Engineer: The target is the DUF6594 domain-containing protein from Pleosporales.
Target sequence: MRNTASDIELRFHKLSGFPSLASFIASDRDRTTFVYKRFDELAARNLLYLQSELAELQSKQRGFDDDDLVADLATKQCARNYAEFMRAAKDAGNERQKERKALMLEIRQTMKDYREALMFESTMATMPAPSKSVLRAFQEEYYNRHDGDNEPFPTLGGSSAGVYDEIDDLVALRVLESPDRLTHFAHEHLAFLFPDRKRSRYGIAYASDRAIESFVA
Starting binder, the first template: SREMARARRQVIDLAAEYDANERELKRLAMLVSIMEEVDANPGSEEARAELLRFLRWASKRSPKLLEIFRRIAENPHPKQADIFAQFIAEQ

Predicted structure:
């Protein structure tokens, strides 16, 4: 069937790039194409920096505590009485307690940032990788590759062009589990019913997996 | 821009003239998006280099796309004309 200019104009309505990729991601009814980069190395760098910031702040607080051991009674009272600490920090002439209050507030904020990042990374650690079949389909779409074509042209440009290159650094928001679990059980316990003499290629695994899936269904 | 609106129409009309298939239409939509980026940022060497890379990449995969690119080069967007001329010279 030949396409008219009007039909073609409708296809050009959605821009290539983020709009077309988002449309592709949203079009999957199983929601298995919600695939994104984990950025595990960058996240680890962020956590290491936050950890080191807290280590430096802890060292500064230790310094104040050590200095307090040989300080006057008014300074020692600030270490035991929060109201006296705050009153002293408001005194224009008390630079020591102003600095201690600034340190306290910096620790509070940095600790919040550190613990939030830890919680997010803990959650990220439990999130699944995309299935092999979903990943192949996603990468074919994203890199504009076809069977036998190894030269990519990524859908996104600039620094984002390679964000799907590292397959071990990807997360899927959803993976279909029920058929895979039954298929896995069949492979573990029923493989003798579905012989696979040359289990070295993915294509052969497809045939065996399909036969098992048909049997289980 | 008016020049980009004309260039977009040109691509659409050529896609119809050459009866581009679904894969070729997707690639022509990619072309228009890259051309629009160049139109919006005519001094961006990154955007301009990407257009040339795309022309090279796409033409290797479809003789029909190569022919469409030759036709675009006959009456190109003025601020993209040098890129199309360079591409054609390489063929």
């Amino acid at each position: 069937m030949r396409n008219t200019a009007s039909d073609i104009e409708l296809r050009f309505h959605k821009l290539s790039g983020f709009p077309s990729l988002a449309s592709f991601i949203a079009s999957d009814r199983d929601r298995t194409t919600f695939v994104y980069k984990r950025f595990d190395e960058l996240a680890a760098r962020n956590l290491l920096y936050l950890q080191s910031e807290l280590a430096e702040l802890q060292s500064k607080q230790r310094g104040f505590d050590d200095d307090d051991l040989v300080a006057d009674l008014a300074t020692k009272q600030c270490a035991r009485n929060y109201a006296e600490f705050m009153r002293a920090a408001k005194d224009a002439g008390n630079e020591r307690q102003k600095e201690r209050k600034a340190l306290m507030l910096e620790i509070r904020q940095t600790m919040k940032d550190y613990r939030e990042a830890l919680m997010f990374e803990s959650t990220m650690a439990t999130m699944p990788a995309p299935s092999k079949s979903v990943l192949r389909a996603f990468q074919e779409e994203y890199y504009n590759r076809h069977d036998g074509d190894n030269e990519p042209f990524p859908t996104l440009g600039g620094s984002s062009a390679g964000v799907y290159d590292e397959i071990d650094d990807l997360v899927a928001l959803r993976v279909l589990e029920s058929p895979d679990r039954l298929t896995h059980f069949a492979h573990e316990h029923l493989a003798f019913l579905f012989p696979d003499r040359k289990r070295s290629r993915y294509g052969i695994a497809y045939a065996s997996d399909r036969a098992i899936e048909s049997f289980v269904a | 821009s008016r020049e980009m609106a004309r260039a977009r129409r040109q691509v659409i009309d050529l896609a119809a003239e050459y009866d581009a298939n679904e894969r070729e239409l997707k690639r022509l939509a990619m072309l228009v998006s890259i051309m629009e980026e160049v139109d919006a940022n005519p001094g961006s060497e990154e955007a301009r280099a990407e257009l040339l890379r795309f022309l090279r990449w796409a033409s290797k995969r479809s003789p029909k796309l190569l022919e469409i690119f030759r036709r675009i080069a006959e009456n190109p967007h003025p601020k993209q004309a040098d890129i199309f001329a360079q591409f054609i010279a390489e063929q």

Analyst: Nothing here comes from a lab bench: the structures are modelled, and each effect is called from how a structure prediction model scores the interface.

Engineer: The first round changes one binder residue in helix 2, Ser33→Thr. What does it do to affinity for the target?

Analyst: No discernible effect on predicted affinity, so the template keeps Ser33. Serine hydrogen-bonds to the backbone of the target's Ser16 and packs against that residue, and threonine does both as well. The binder's Arg8 loses a hydrogen bond to the backbone of target Phe12, without visible cost. Threonine probably passes because it keeps the hydroxyl and adds only a methyl group.

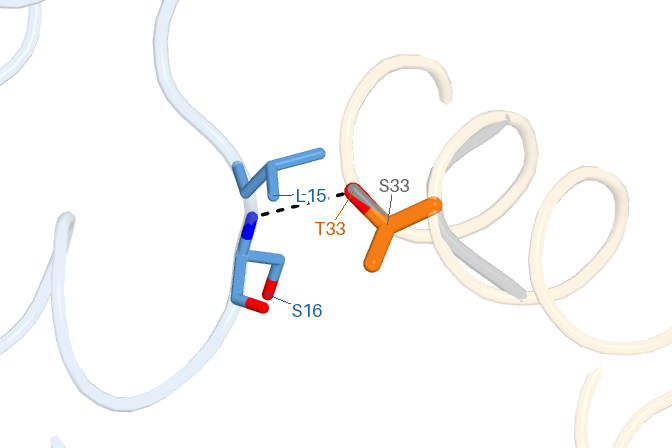
Close-up of Ser33→Thr with the old binder laid onto the new pose, old side chain gray, new one orange, and target residues Leu15 and Ser16 blue. Here and below, any dashes link polar atoms that lie close in one sampled model; a bond that most other predictions lack is treated as absent in the text.

Engineer: Next is Phe54→Gly, in helix 3 of the binder. Favourable or unfavourable?

Analyst: Favourable, by the prediction, and Gly54 enters the template. That is surprising from the contacts at the site: phenylalanine packs on the target's Phe153, while glycine has no side chain and hardly reaches it. Elsewhere, binder Ala29 now packs on target Leu15, and Met30 on Ser16. Ser33 exchanges its bond to the Ser16 backbone for another hydrogen bond to Ser16. Those shifts may help, but they don't clearly account for the gain.

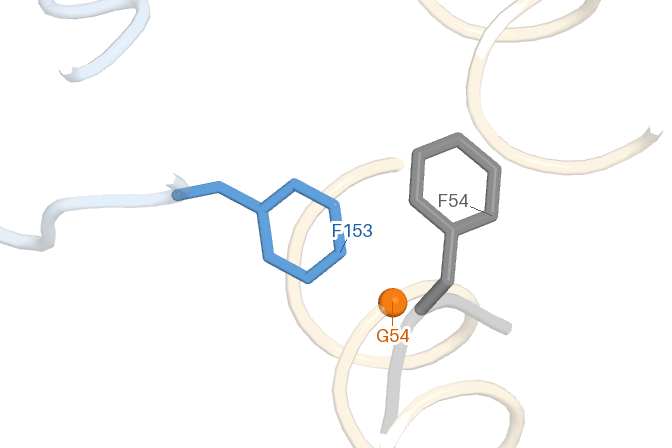
Close-up of Phe54→Gly, with target residue Phe153.

Engineer: Two changes arrive together in helix 1: Ala15→Gly and Glu17→Pro. In your view, is that variant a gain or a loss for binding?

Analyst: Seemingly a loss, as modelled, so Ala15 and Glu17 stay. Neither original residue does much at the interface: Ala15 is only just within reach of target Ile8, and Glu17 of target Arg2. Gly15 is no closer, and Pro17 has no lasting contact. Arg61 even gains a salt bridge with target Glu151. The likely trouble is the helix itself, since glycine loosens helices and proline interrupts them, but the pair can't say which change matters more.

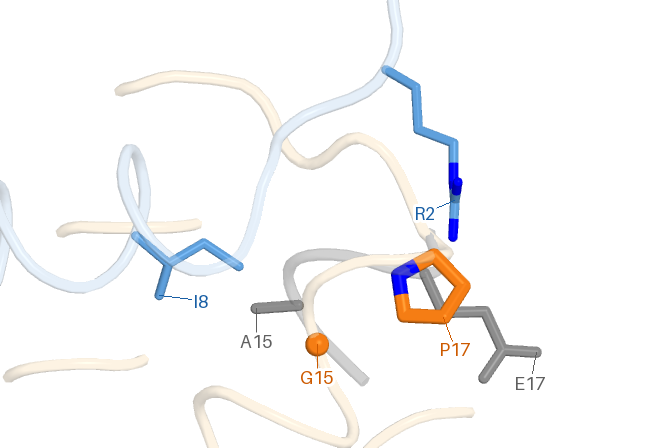
Close-up of Ala15→Gly and Glu17→Pro, with target residues Arg2 and Ile8.

Engineer: Arg61→Lys, in helix 3, keeps the positive charge. Is it likely to gain or lose affinity?

Analyst: Likely to lose affinity, according to the model, and Arg61 remains. In the template, this arginine packs on the target's Asp149 and forms a salt bridge with it. Lysine holds no steady contact with the target at all. Both residues are positive, so charge alone seems insufficient here; arginine's larger, flatter head group is probably better suited to holding the acidic loop.

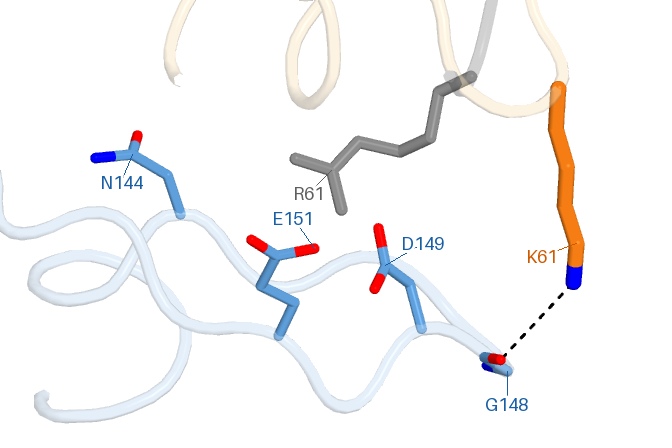
Close-up of Arg61→Lys, with target residues Asn144, Gly148, Asp149 and Glu151.

Engineer: In helix 2, Ala29→Asn puts a polar side chain where a small methyl group was. In which direction does it push binding?

Analyst: Downward, in the prediction, so Ala29 stays for now. Alanine packs on target Phe12 and Leu15. Asparagine keeps Phe12 and adds a hydrogen bond to the backbone of target Lys14, but it gives up Leu15. Nearby, the binder's Met30 and Ser33 also lose their contacts with target Ser16. One new hydrogen bond apparently doesn't repay that, perhaps because asparagine is bulky for a spot this close to the target.

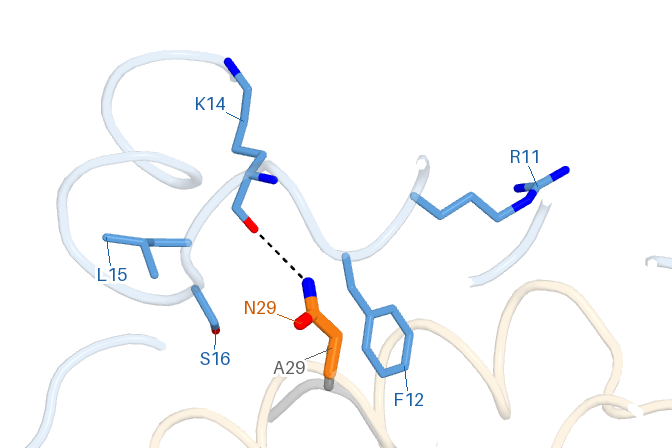
Close-up of Ala29→Asn, with target residues Arg11, Phe12, Lys14, Leu15 and Ser16.

Engineer: Any binding benefit from Ile12→Leu, in helix 1?

Analyst: No predicted benefit and no harm; the template keeps Ile12. Isoleucine nestles among four target residues: Ala5, Ile8, Glu9 and Phe12. Leucine holds on to all but Ala5, while the binder's Ala16 picks up target Thr4. Arg61 drops its salt bridge with Asp149 in this model, yet the ranking hardly moves. The two side chains are equally greasy and the same size, which probably makes them interchangeable here.

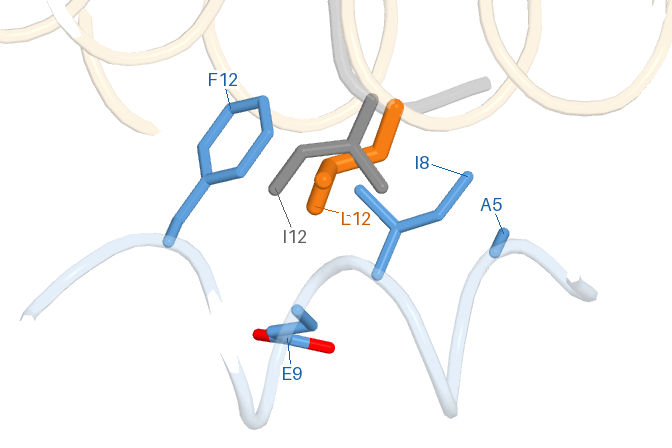
Close-up of Ile12→Leu, with target residues Ala5, Ile8, Glu9 and Phe12.

Engineer: Asn41→Ser falls in the loop between helices 2 and 3. What happens to affinity?

Analyst: Affinity decreases sharply, the model predicts, and Asn41 stays. Asn41 has no steady contact with the target, so no lost interaction explains the fall. With Ser41, the model no longer settles on a binding arrangement it trusts. The loop may matter for how the helices are held, but the contacts can't show that.

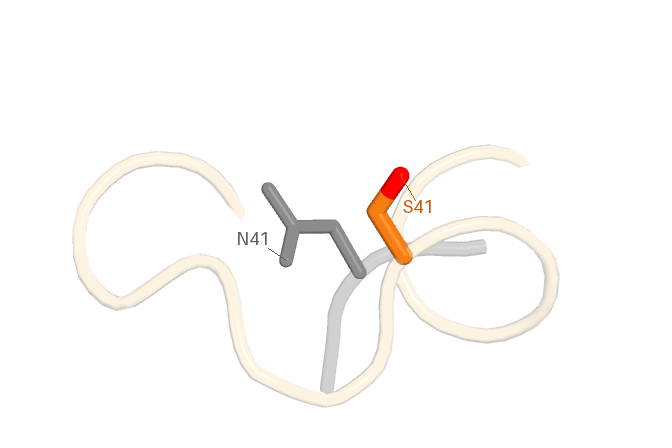
Close-up of Asn41→Ser, with no target residue near enough to be drawn.

Engineer: Position 29 comes up again, in a pair: Ala29→Ser in helix 2 with Ala49→Glu in helix 3. Is the pair favourable or unfavourable for binding?

Analyst: Favourable, as computed, and both changes join the template. Ser29 keeps alanine's packing on target Phe12 and Leu15, and adds hydrogen bonds to the Phe12 backbone and to Ser16. Position 49 has no steady target contact before or after. Serine is small enough to stay close while offering a hydroxyl, a plausible source of the gain. Still, the two changes were never separated, so Glu49 may contribute too.

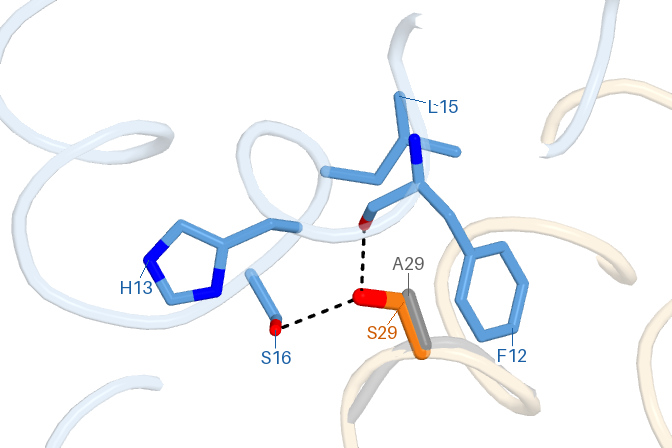
Close-up of Ala29→Ser, with target residues Phe12, His13, Leu15 and Ser16.

Engineer: Arg27→Thr, also in helix 2, removes a long charged side chain. A gain or a loss, would you say?

Analyst: Seemingly a large loss, by prediction, so Arg27 stays. Arg27 only grazes target Asn144, and Thr27 has no steady contact, which is too small a difference to explain the drop. Other contacts rearrange: the binder's Arg8 loses its salt bridge with target Glu9, and Asp19 loses one with target Arg2. Why a change at position 27 would disturb those is not clear from the model.

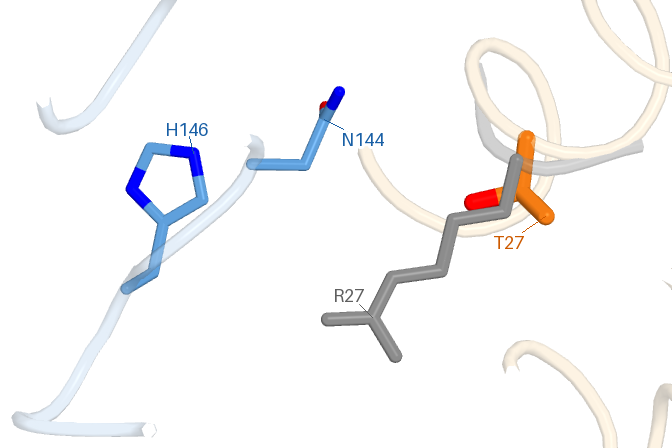
Close-up of Arg27→Thr, with target residues Asn144 and His146.

Engineer: With Ser29 and Glu49 now in the template, Gly54→Phe puts the original aromatic residue back in helix 3. Is it likely to gain or lose affinity?

Analyst: Likely to gain affinity, the model suggests, and Phe54 returns to the template. The ring packs on target Phe153 again, where glycine hardly reached, and Arg61 gains a salt bridge with target Glu151. Yet removing the same ring also looked better earlier, before Ser29 and Glu49 were present. The value of Phe54 therefore seems to depend on the rest of the binder, and the contacts don't reveal how.

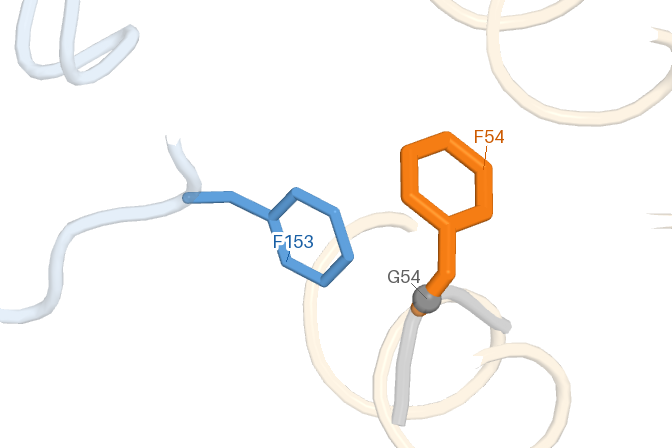
Close-up of Gly54→Phe, with target residue Phe153.

Engineer: Another pair: Ala15→Val in helix 1 and Ser33→His in helix 2. In which direction does it push binding?

Analyst: Steeply downward, in the prediction, so neither is kept. Locally, both residues gain: Val15 packs on target Ile8 and Phe12, and His33 packs on Ser16 and hydrogen-bonds to it. Meanwhile, the binder's Arg9 loses its salt bridge with target Glu9, Ala16 leaves Ala5, and Asp19 leaves Arg2. Both new side chains are larger, so crowding may shift helix 1, but the pair doesn't show which one is responsible.

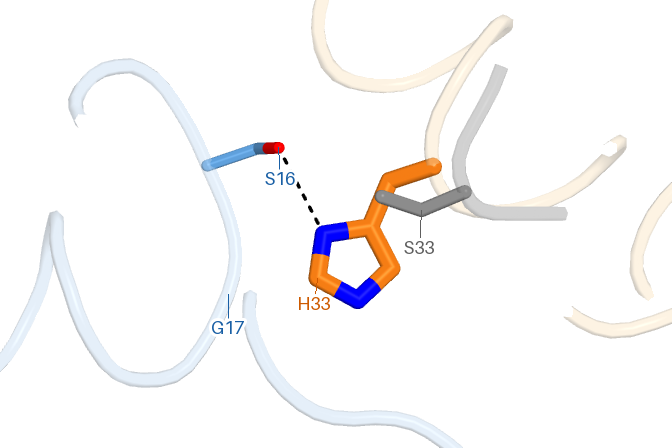
Close-up of Ser33→His, with target residues Ser16 and Gly17.

Engineer: Any benefit from Met30→Ile in helix 2 together with Phe54→Asn in helix 3?

Analyst: None; the pair is a serious liability in the model, and the template is unchanged. Met30 touches target Ser16, Asn144 and Phe153, and isoleucine loses Asn144. Asn54 still packs on Phe153, but with a polar side chain in place of an aromatic ring. Weaker nonpolar contact around Phe153 is a reasonable suspicion, though the two changes can't be told apart.

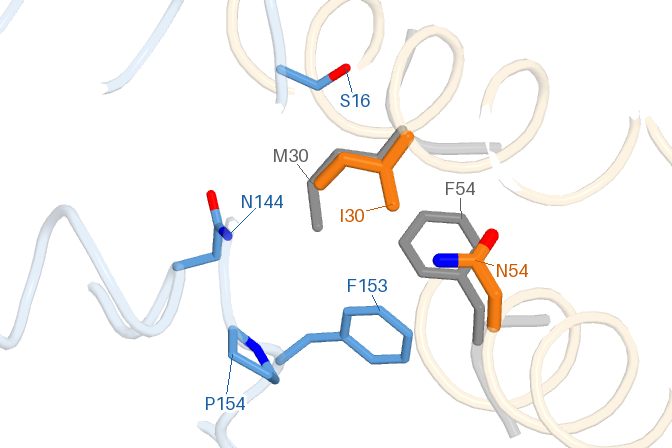
Close-up of Met30→Ile and Phe54→Asn, with target residues Ser16, Asn144, Phe153 and Pro154.

Engineer: Glu50→Lys reverses a charge in helix 3. What is its effect on affinity?

Analyst: Affinity decreases, by the model's estimate, and Glu50 stays. Glutamate is barely within reach of target Phe153, whereas lysine packs on it, so the local contact actually improves. The binder's Arg8, however, loses its salt bridge with target Glu9. That loss fits a weaker interface, but how position 50 would cause it remains unexplained.

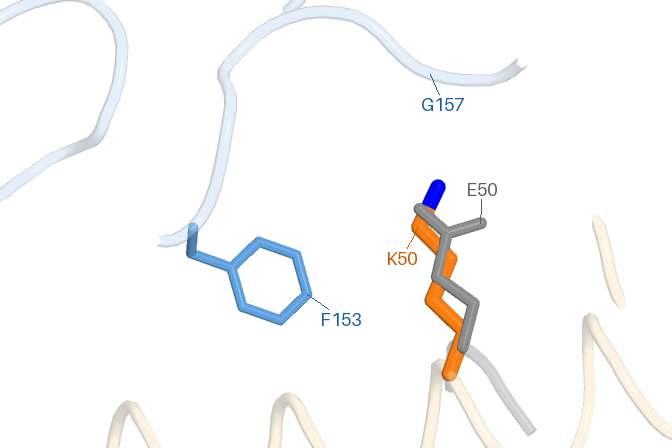
Close-up of Glu50→Lys, with target residues Phe153 and Gly157.

Engineer: Leu25→Tyr, in helix 2, swaps a compact greasy side chain for a larger aromatic one. Favourable or unfavourable?

Analyst: Strongly unfavourable, as predicted, so Leu25 stays. Leucine packs on target Ile8; tyrosine finds no steady partner. The binder's Ile12 and Ala16 both lose target Ala5, and Arg8 loses its salt bridge with Glu9. Tyrosine is probably too large for this close-packed spot between the helices and the target.

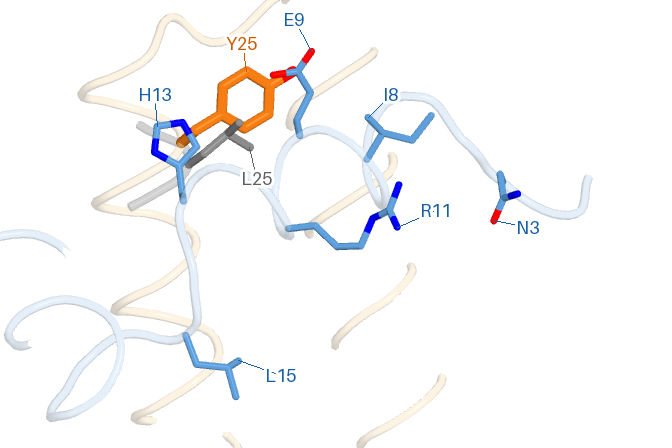
Close-up of Leu25→Tyr, with target residues Asn3, Ile8, Glu9, Arg11, His13 and Leu15.

Engineer: Met30→Asp tests helix 2 with a negative charge, this time alone. A gain or a loss?

Analyst: Seemingly a heavy loss, in the model's view, and Met30 remains. Aspartate keeps only Ser16 of methionine's three target contacts, giving up Asn144 and Phe153. Binder Lys26 gains a hydrogen bond to Asn144, but Ser29 loses its bond to the Phe12 backbone. A short, charged side chain is a poor substitute for a long, nonpolar one beside an aromatic ring, which probably explains much of the fall.

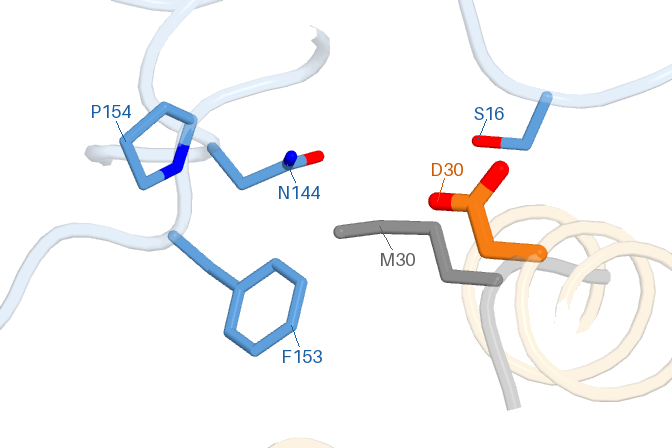
Close-up of Met30→Asp, with target residues Ser16, Asn144, Phe153 and Pro154.

Engineer: Glu22→Tyr, at the start of helix 2, trades a charge for an aromatic ring. Is it likely to gain or lose affinity?

Analyst: Likely neither; predicted affinity holds, and the template keeps Glu22. Glutamate forms a salt bridge with target Arg11. Tyrosine gives that up and packs on target Leu15 instead. The new nonpolar contact may roughly offset the lost charge pair.

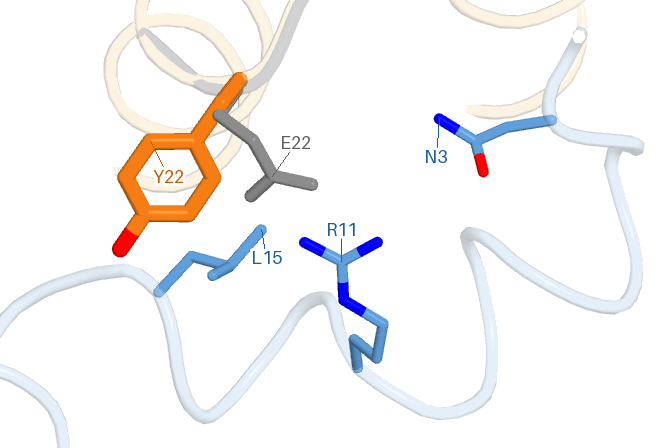
Close-up of Glu22→Tyr, with target residues Asn3, Arg11 and Leu15.

Engineer: Which design is the best overall, then?

Analyst: The template from the Gly54→Phe round, predicted to be far better than the start. Since Phe54 was restored, it differs from the starting binder only by Ser29 and Glu49.
Final binder: SREMARARRQVIDLAAEYDANERELKRLSMLVSIMEEVDANPGSEEAREELLRFLRWASKRSPKLLEIFRRIAENPHPKQADIFAQFIAEQ

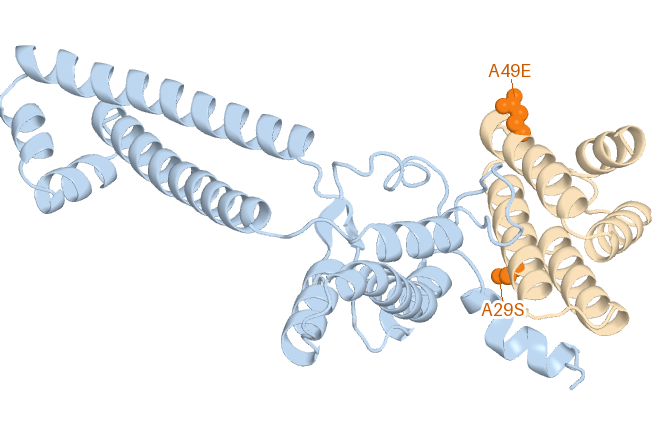
The whole final complex, target pale blue and binder pale orange, with the side chains that differ from the start as orange spheres.

Engineer: What does this target want from a binder?

Analyst: The predictions favor a greasy core flanked by matched charges. Against the target's first helix, position 12 wants a branched nonpolar residue, isoleucine or leucine alike, and position 25 wants leucine rather than tyrosine. Position 30 wants methionine, reaching Phe153; aspartate there is strongly disfavored, and isoleucine failed only in a pair.

Small residues suit the tight spots. Serine looks best at 29, though it arrived with Glu49, and asparagine looks worse than alanine. Position 33 accepts serine or threonine. Larger residues at 15 and 33 failed together, so caution there is sensible but not proven.

For charge, Arg61 faces Asp149 and Glu151, and lysine is no substitute. Arg8 and Arg9 pair with Glu9, and Lys26 with Glu141; these were never changed, so their importance is inferred from contacts. Glu22 pairs with Arg11, but tyrosine does as well. Trp57, also untested, covers the loop from Glu151 to Phe153. Phe54 helps in the final design, though its worth depends on context.

Finally, avoid treating residues with little contact as free to change. Asn41, Arg27 and Glu50 scarcely touch the target, yet replacing each was predicted to hurt. Glycine and proline within helix 1 also look unwise, on the evidence of one combined change.